User: Which surface does this 64-residue minibinder cover on its target, a DUF3455 domain-containing protein from Burkholderiaceae?

Target: MHESAQPDRNPPLSAPGLAQGRNRRRVTLRLRLATALASLASAIAADAAPPPSNLIPKNAEQAFATTAAGLQIYSCEYDGNHRIAWVFQHPEATLYDASGVAVIRHGAGPSWEAQDGSRIVGEKIADAPSPNAGSIPQLLLSTRATANGSLASVRYVQRLDTMGGAAPATPCSAEHQVGSSPYYAHYVFWK

Starting binder: QSLFNSPFDRALQKTMIMLIKIGGPDDDQFREVMRKLREERSSLTDDEFIERMERYYAEFAAVQ

The predicted pose of the binder on its target:
Amino acid sequence: MHESAQPDRNPPLSAPGLAQGRNRRRVTLRLRLATALASLASAIAADAAPPPSNLIPKNAEQAFATTAAGLQIYSCEYDGNHRIAWVFQHPEATLYDASGVAVIRHGAGPSWEAQDGSRIVGEKIADAPSPNAGSIPQLLLSTRATANGSLASVRYVQRLDTMGGAAPATPCSAEHQVGSSPYYAHYVFWK
Amino acid sequence: QSLFNSPFDRALQKTMIMLIKIGGPDDDQFREVMRKLREERSSLTDDEFIERMERYYAEFAAVQ
Repeated sequence: MHESAQPDRNPPLSAPGLAQGRNRRRVTLRLRLATALASLASAIAADAAPPPSNLIPKNAEQAFATTAAGLQIYSCEYDGNHRIAWVFQHPEATLYDASGVAVIRHGAGPSWEAQDGSRIVGEKIADAPSPNAGSIPQLLLSTRATANGSLASVRYVQRLDTMGGAAPATPCSAEHQVGSSPYYAHYVFWK
Repeated sequence: QSLFNSPFDRALQKTMIMLIKIGGPDDDQFREVMRKLREERSSLTDDEFIERMERYYAEFAAVQ
């Protein structure tokens, strides 16, 4: 029995050929891009849009992905024009693996800390709009290790598919008042 | 990419969409709910996890 179940080896998948023709609805995204690749990414991602190309790090390989739920934490501060507003401070989130196991805590820095005590800290290097209106942007961050362990070789983290997390809609009214917004995202770790 | 659109991912996404739309509880309530869920996770199916999260938030809303 040849497995074939699905030996990818062969069928030429559809190459990216204009296949796109068939599924044009997804092409809306393509209209911002030269028609090209949305359909390829759709084929591999079954139900998800591909990540924006500027968020894909070069010279690195995807190591693992997580789903996250948590808060974006804000504080109420004056700007230089005597206006008070919510100012983002830091995330506070739990990241889960595909089986729903909590594997990483995400906090200020921004930082990611695994159960084995390994820790990385990131710096944003690119962003893109969320596919979900009113939500915090998608990000690419470069990272460096601050404690050894399973995360130590991670060099980039993407925040993708963001939902929520924007500043609270109710205006803040007192300096240093704390506010928060729940959010959901995927975090993908690259080595 | 087996994580994305896994049963767990879909369940978590559904609950978070609801919390985002209603504004959610205050920080301390959210943190406590998430702490409880982390402690209980290994004993719950994905559906039980989501139902439990929704129930904890409803309890906080009822108390305010």

Expert: It covers a face of beta strands and their adjoining loops, mainly using its first two helices. All structures and outcomes here are computed rather than measured, and may be mistaken. Each step compares one swap with the parent sequence, the best design so far.

User: Binder Leu12, in helix 1, rests against target Thr67, Ala69, Tyr96 and Tyr184. Does serine in its place gain binding?

Expert: No, predicted binding falls sharply, and no reliable pose emerges. Small, polar serine probably leaves this patch without nonpolar cover.

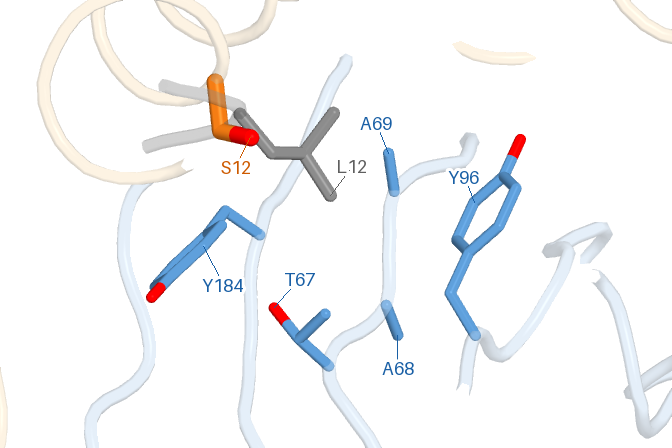
Serine (orange) in place of Leu12 (gray), with target Thr67, Ala69, Tyr96 and Tyr184 (blue). Each close-up shows one of several predicted models, with close polar atoms joined by dashes; the description keeps to bonds found in a majority of the models.

User: Binder Phe30, in helix 2, lies on target Gly70 and Leu71. How does tyrosine there affect binding?

Expert: Predicted strength decreases. Tyrosine keeps those contacts and hydrogen-bonds to the Gly70 backbone, but the binder shifts, losing packing on target His186 and Glu92. Accommodating the hydroxyl may cost more than its bond returns.

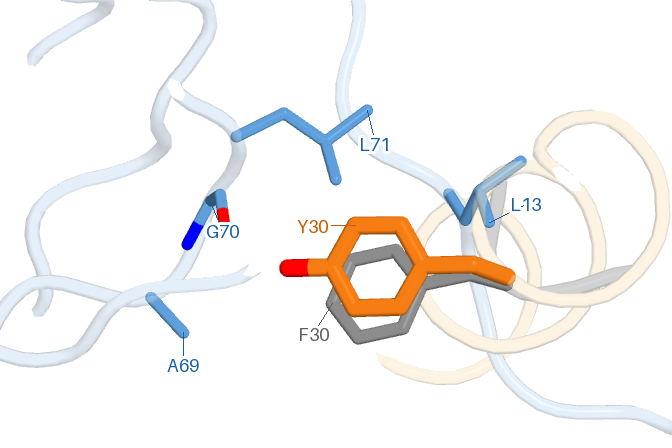
Tyrosine in place of Phe30, with target Gly70 and Leu71.

User: Binder Phe8, in helix 1, touches target Thr67, Tyr96 and Gly100. Is binding tighter or looser with histidine?

Expert: Far looser, the prediction says, with no dependable placement. This patch may prefer a nonpolar ring to a polar one.

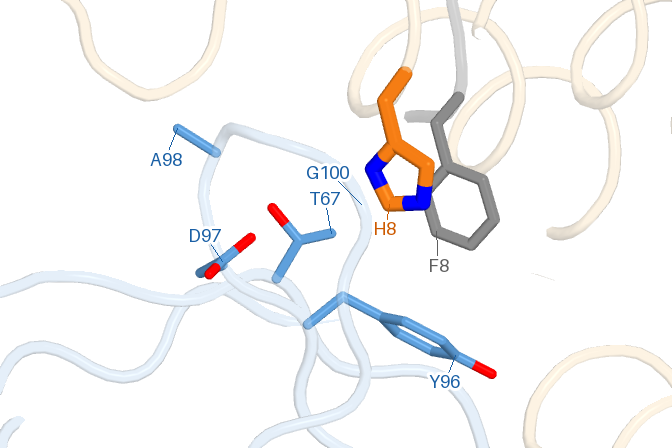
Histidine in place of Phe8, with target Thr67, Tyr96 and Gly100.

User: Categorise serine in place of Phe8, on that same patch.

Expert: Affinity-reducing in the model, though less so than histidine. The pose is again uncertain. Both swaps suggest phenylalanine's hydrophobic face matters, but contacts cannot explain their order.

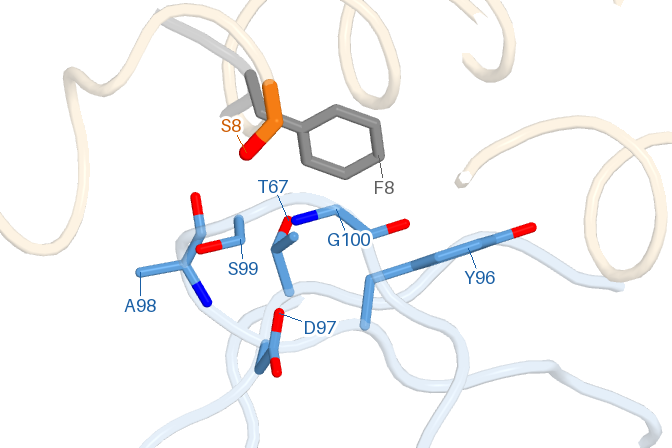
Serine in place of Phe8, with target Thr67, Tyr96 and Gly100.

User: Binder Arg41, in helix 2, hydrogen-bonds to the backbone of target Ser99 and Gly100. Can I order alanine there without losing binding?

Expert: Yes, binding is expected to hold steady. Alanine still touches Gly100 in a shifted pose, so those bonds seem dispensable here. The parent sequence stays.

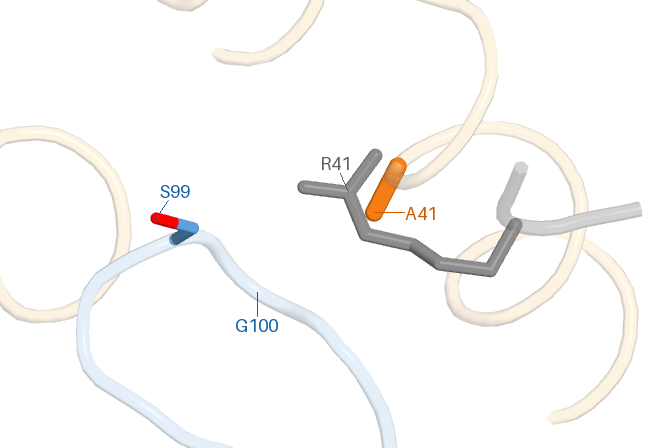
Alanine in place of Arg41, with target Ser99 and Gly100.

User: Binder Met16, in helix 1, nestles among target Ala69, Pro182, Tyr183 and Tyr184. Is lysine there a gain?

Expert: No, it is a large predicted loss, without a convincing pose. Burying a charge in this largely nonpolar site is probably costly.

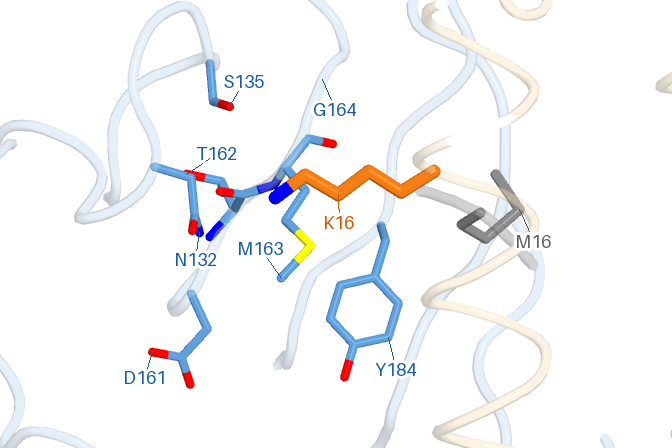
Lysine in place of Met16, with target Met163, Gly164 and Tyr184.

User: What is the impact of tryptophan in place of Phe30, over target Gly70 and Leu71?

Expert: Computed strength is essentially unaffected, so phenylalanine stays. The larger ring also reaches target Ala69, while binder Arg31 loses packing on target Glu92, perhaps an even trade. Bulk alone seems not to explain tyrosine's result.

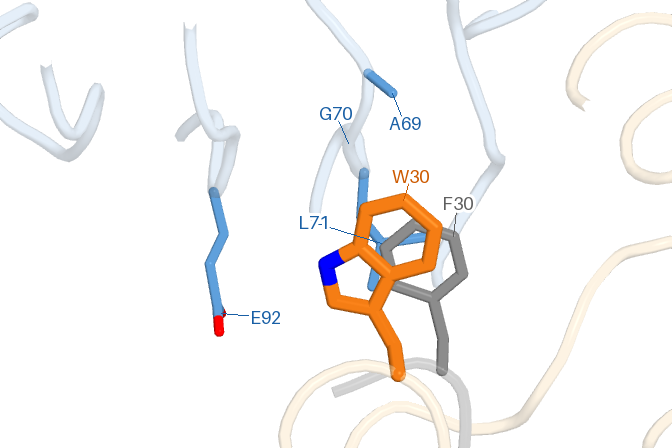
Tryptophan in place of Phe30, with target Ala69, Gly70, Leu71 and Glu92.

User: Binder Arg31, in helix 2, forms a salt bridge with target Glu92. Does lysine there tighten or loosen binding?

Expert: It loosens predicted binding and leaves the pose unresolved. The charge is unchanged, so arginine's reach and broad hydrogen-bonding tip may matter.

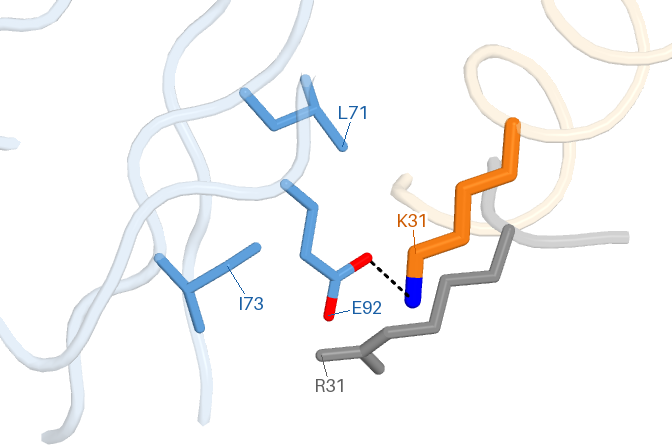
Lysine in place of Arg31, with target Leu71, Ile73 and Glu92.

User: Binder Met34, in helix 2, leans on target Tyr96. How would you categorise valine there?

Expert: As predicted to reduce affinity. Valine still meets Tyr96, but the binder moves and its Phe4 leaves target Val188. A short, branched side chain may suit this helical site poorly.

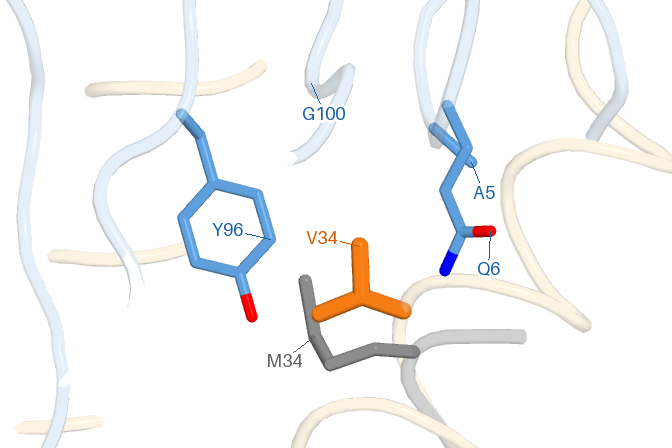
Valine in place of Met34, with target Tyr96 and Gly100.

User: Can I safely order valine in place of Leu12, which contacts target Thr67, Ala69, Tyr96 and Tyr184?

Expert: Yes, modelled binding holds, though the swap is not kept. The pose shifts, and valine retains only Thr67 and Tyr184. Given serine's result, nonpolar character seems more important than length.

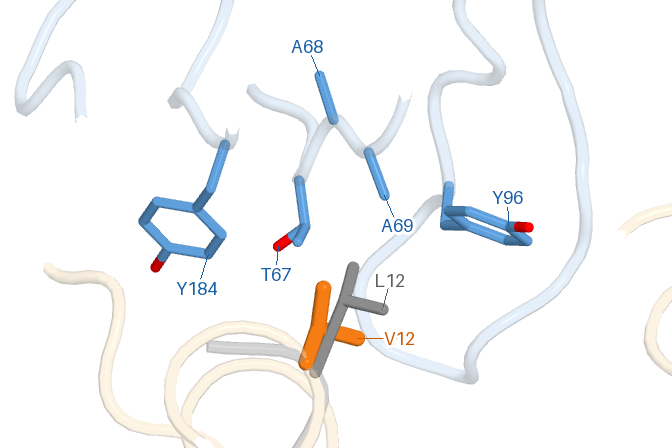
Valine in place of Leu12, with target Thr67, Ala69, Tyr96 and Tyr184.

User: Binder Arg38, in helix 2, hydrogen-bonds to target Thr94 and touches Ala102, near target Arg105. Does glutamate there gain binding?

Expert: Yes, the predicted gain is large. The binder repositions, and glutamate keeps Ala102, gives up the Thr94 bond and forms a salt bridge with Arg105. Binder Met34, Arg41 and Phe49 newly touch target Thr94, Val101 and Gly100, respectively. Replacing repulsion with attraction is the likely cause. This becomes the parent sequence.

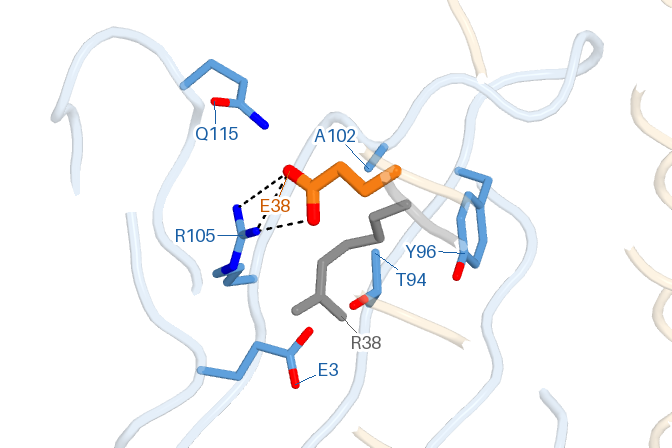
Glutamate in place of Arg38, with target Thr94, Ala102 and Arg105.

User: Binder Asp27, in helix 2, touches target Leu71 and hydrogen-bonds to Ser180. What does glutamate there do?

Expert: Predicted strength barely changes, so aspartate stays. Glutamate preserves those interactions and adds packing on Ser180, suggesting either acid fits.

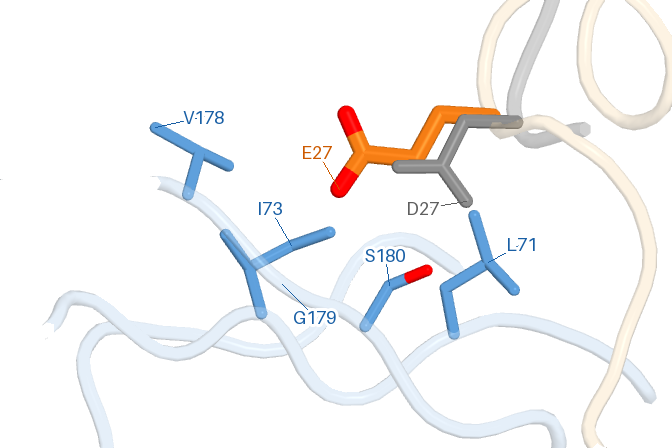
Glutamate in place of Asp27, with target Leu71 and Ser180.

User: Binder Met34 now rests on target Thr94. Is binding tighter or looser with glutamine?

Expert: Tighter, by prediction. Glutamine hydrogen-bonds to target Tyr96 and the Ala69 backbone. Unlike valine, it roughly preserves methionine's reach, and its amide probably satisfies polar groups on the strands. It joins Glu38 in the parent sequence.

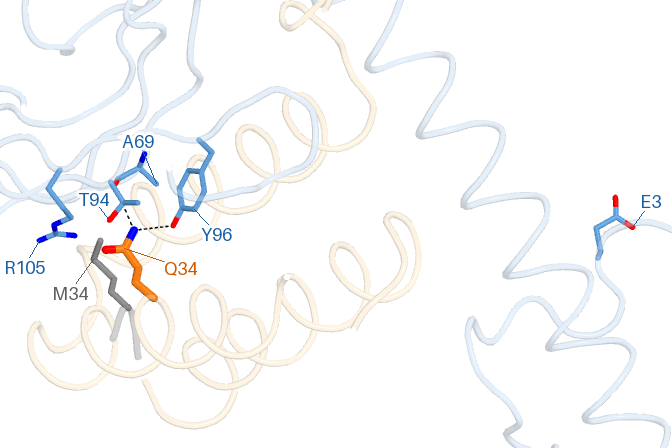
Glutamine in place of Met34, with target Ala69, Thr94 and Tyr96.

User: Binder Ile20, in helix 1, covers target Met163, Gly164 and Pro182. Categorise valine there.

Expert: Affinity-neutral as computed, and not kept. The pose shifts, valine loses Met163, and binder Gln13 loses its Met163 contact and its bond to target Tyr184. Covering Gly164 and Pro182 may suffice.

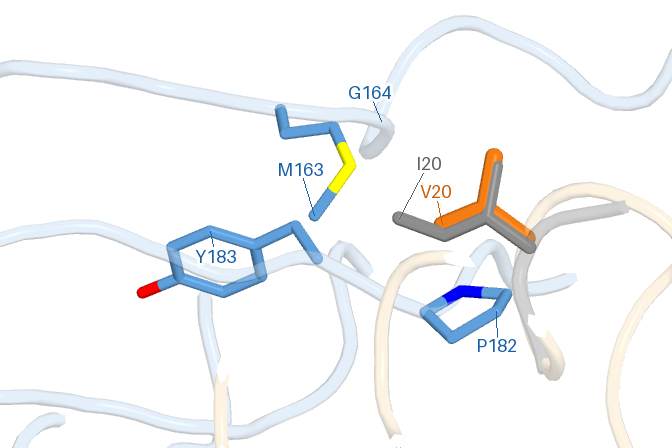
Valine in place of Ile20, with target Met163, Gly164 and Pro182.

User: Binder Gln13, in helix 1, touches target Met163 and hydrogen-bonds to Tyr184. Can I order aspartate there without worry?

Expert: No, binding is expected to drop. Aspartate touches only Tyr184, without the bond. The shifted binder gains contacts with target Ala98 and Tyr183, but its Leu3 leaves target Thr66, Thr67 and Asp97. A short, charged side chain probably cannot replace glutamine's reach.

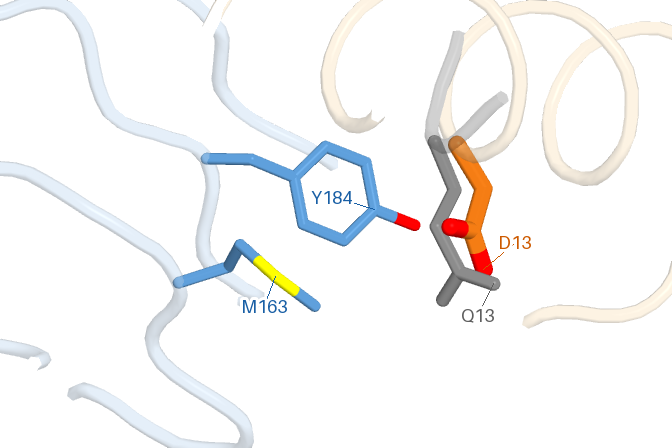
Aspartate in place of Gln13, with target Met163 and Tyr184.

User: Binder Arg41 now bonds to the target's Ser99 backbone and lies along Gly100 and Val101. Is glutamine there a gain?

Expert: No, it loses predicted binding. Glutamine bonds to the Gly100 backbone instead and keeps Val101. These contacts do not explain why it hurts when alanine is neutral, although the parent sequences differ.

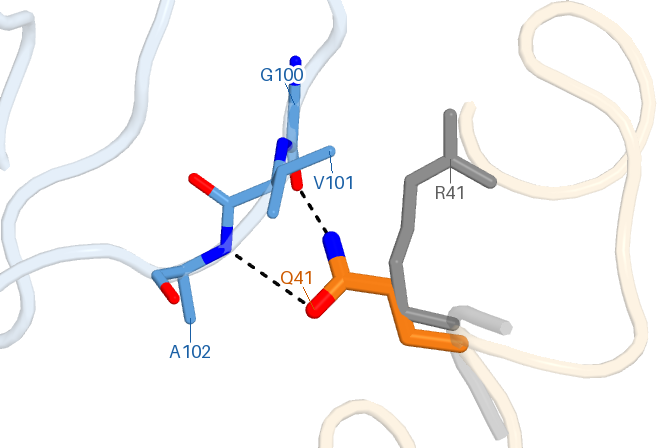
Glutamine in place of Arg41, with target Gly100 and Val101.

User: Binder Gly24, in the loop after helix 1, only grazes target Pro182. What is the impact of asparagine there?

Expert: Predicted strength increases. Asparagine meets target Pro168 and Gly179 and hydrogen-bonds to the Ser180 backbone, probably anchoring the loop. Binder Asp27 releases target Leu71 and Ser180, binder Leu19 reaches Pro182, and binder Gln34 switches a bond from target Tyr96 to Thr94. This step is carried forward.

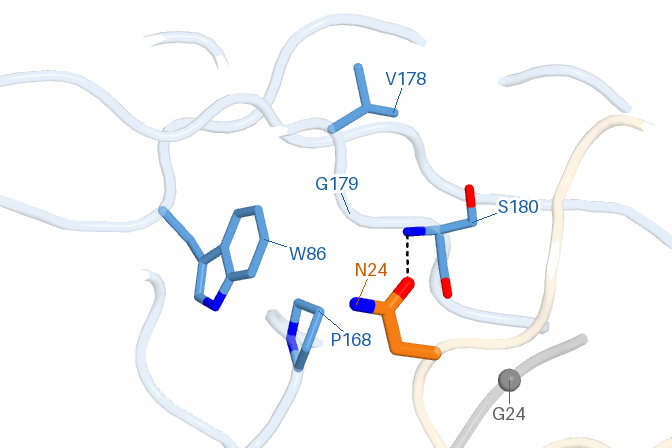
Asparagine in place of Gly24, with target Pro168, Gly179 and Ser180.

User: Binder Asn5, in the opening loop, brushes target Ala46 and Asp47. Is binding tighter or looser with valine?

Expert: Neither; predicted binding is similar, and asparagine stays. Valine just skims target Ala45, and some packing rearranges elsewhere. The position is probably too peripheral to matter much.

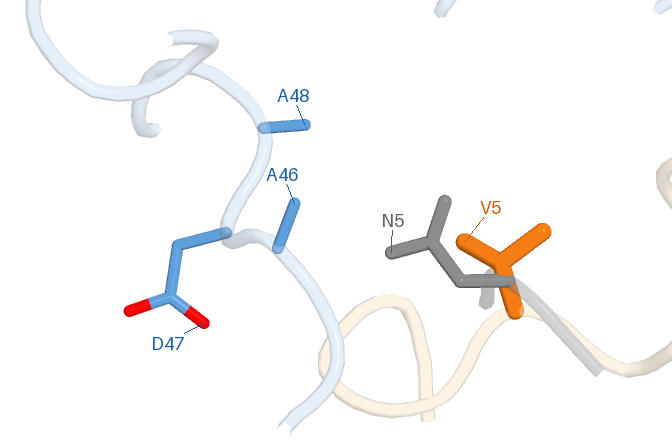
Valine in place of Asn5, with target Ala46, Asp47 and Ala48.

User: Which design comes out best?

Expert: The one with glutamate in place of Arg38, glutamine in place of Met34 and asparagine in place of Gly24. It is predicted to bind far better than the start, with a confidently modelled interface.

Final binder: QSLFNSPFDRALQKTMIMLIKIGNPDDDQFREVQRKLEEERSSLTDDEFIERMERYYAEFAAVQ

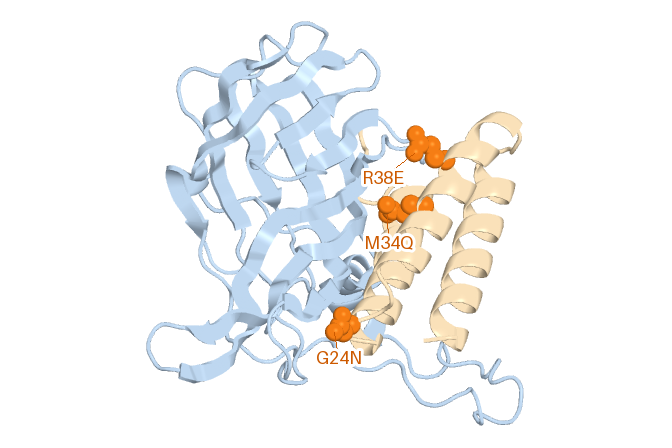
The final complex, with the target pale blue, the binder pale orange and the changed side chains as orange spheres.

User: What does this target want from a binder?

Expert: The predictions favor a nonpolar centre, with binder Phe8, Leu12 and Met16 covering the region around target Thr67, Tyr96 and Tyr184. Beside them, binder Gln13 is preferred to aspartate, while binder Asp9, never varied, hydrogen-bonds to target Thr67, Tyr184 and His186.

Along helix 2, they favor phenylalanine or tryptophan at 30, arginine at 31 facing target Glu92, glutamine at 34 and glutamate at 38. The salt bridge to target Arg105 is absent from the final model, so removing repulsion may matter more than that pairing. In the loop, asparagine at 24 reaches the target's backbone.

They disfavor polar or charged swaps in the nonpolar centre, tyrosine at 30, lysine at 31, valine at 34, glutamine at 41, and a positive charge facing target Arg105.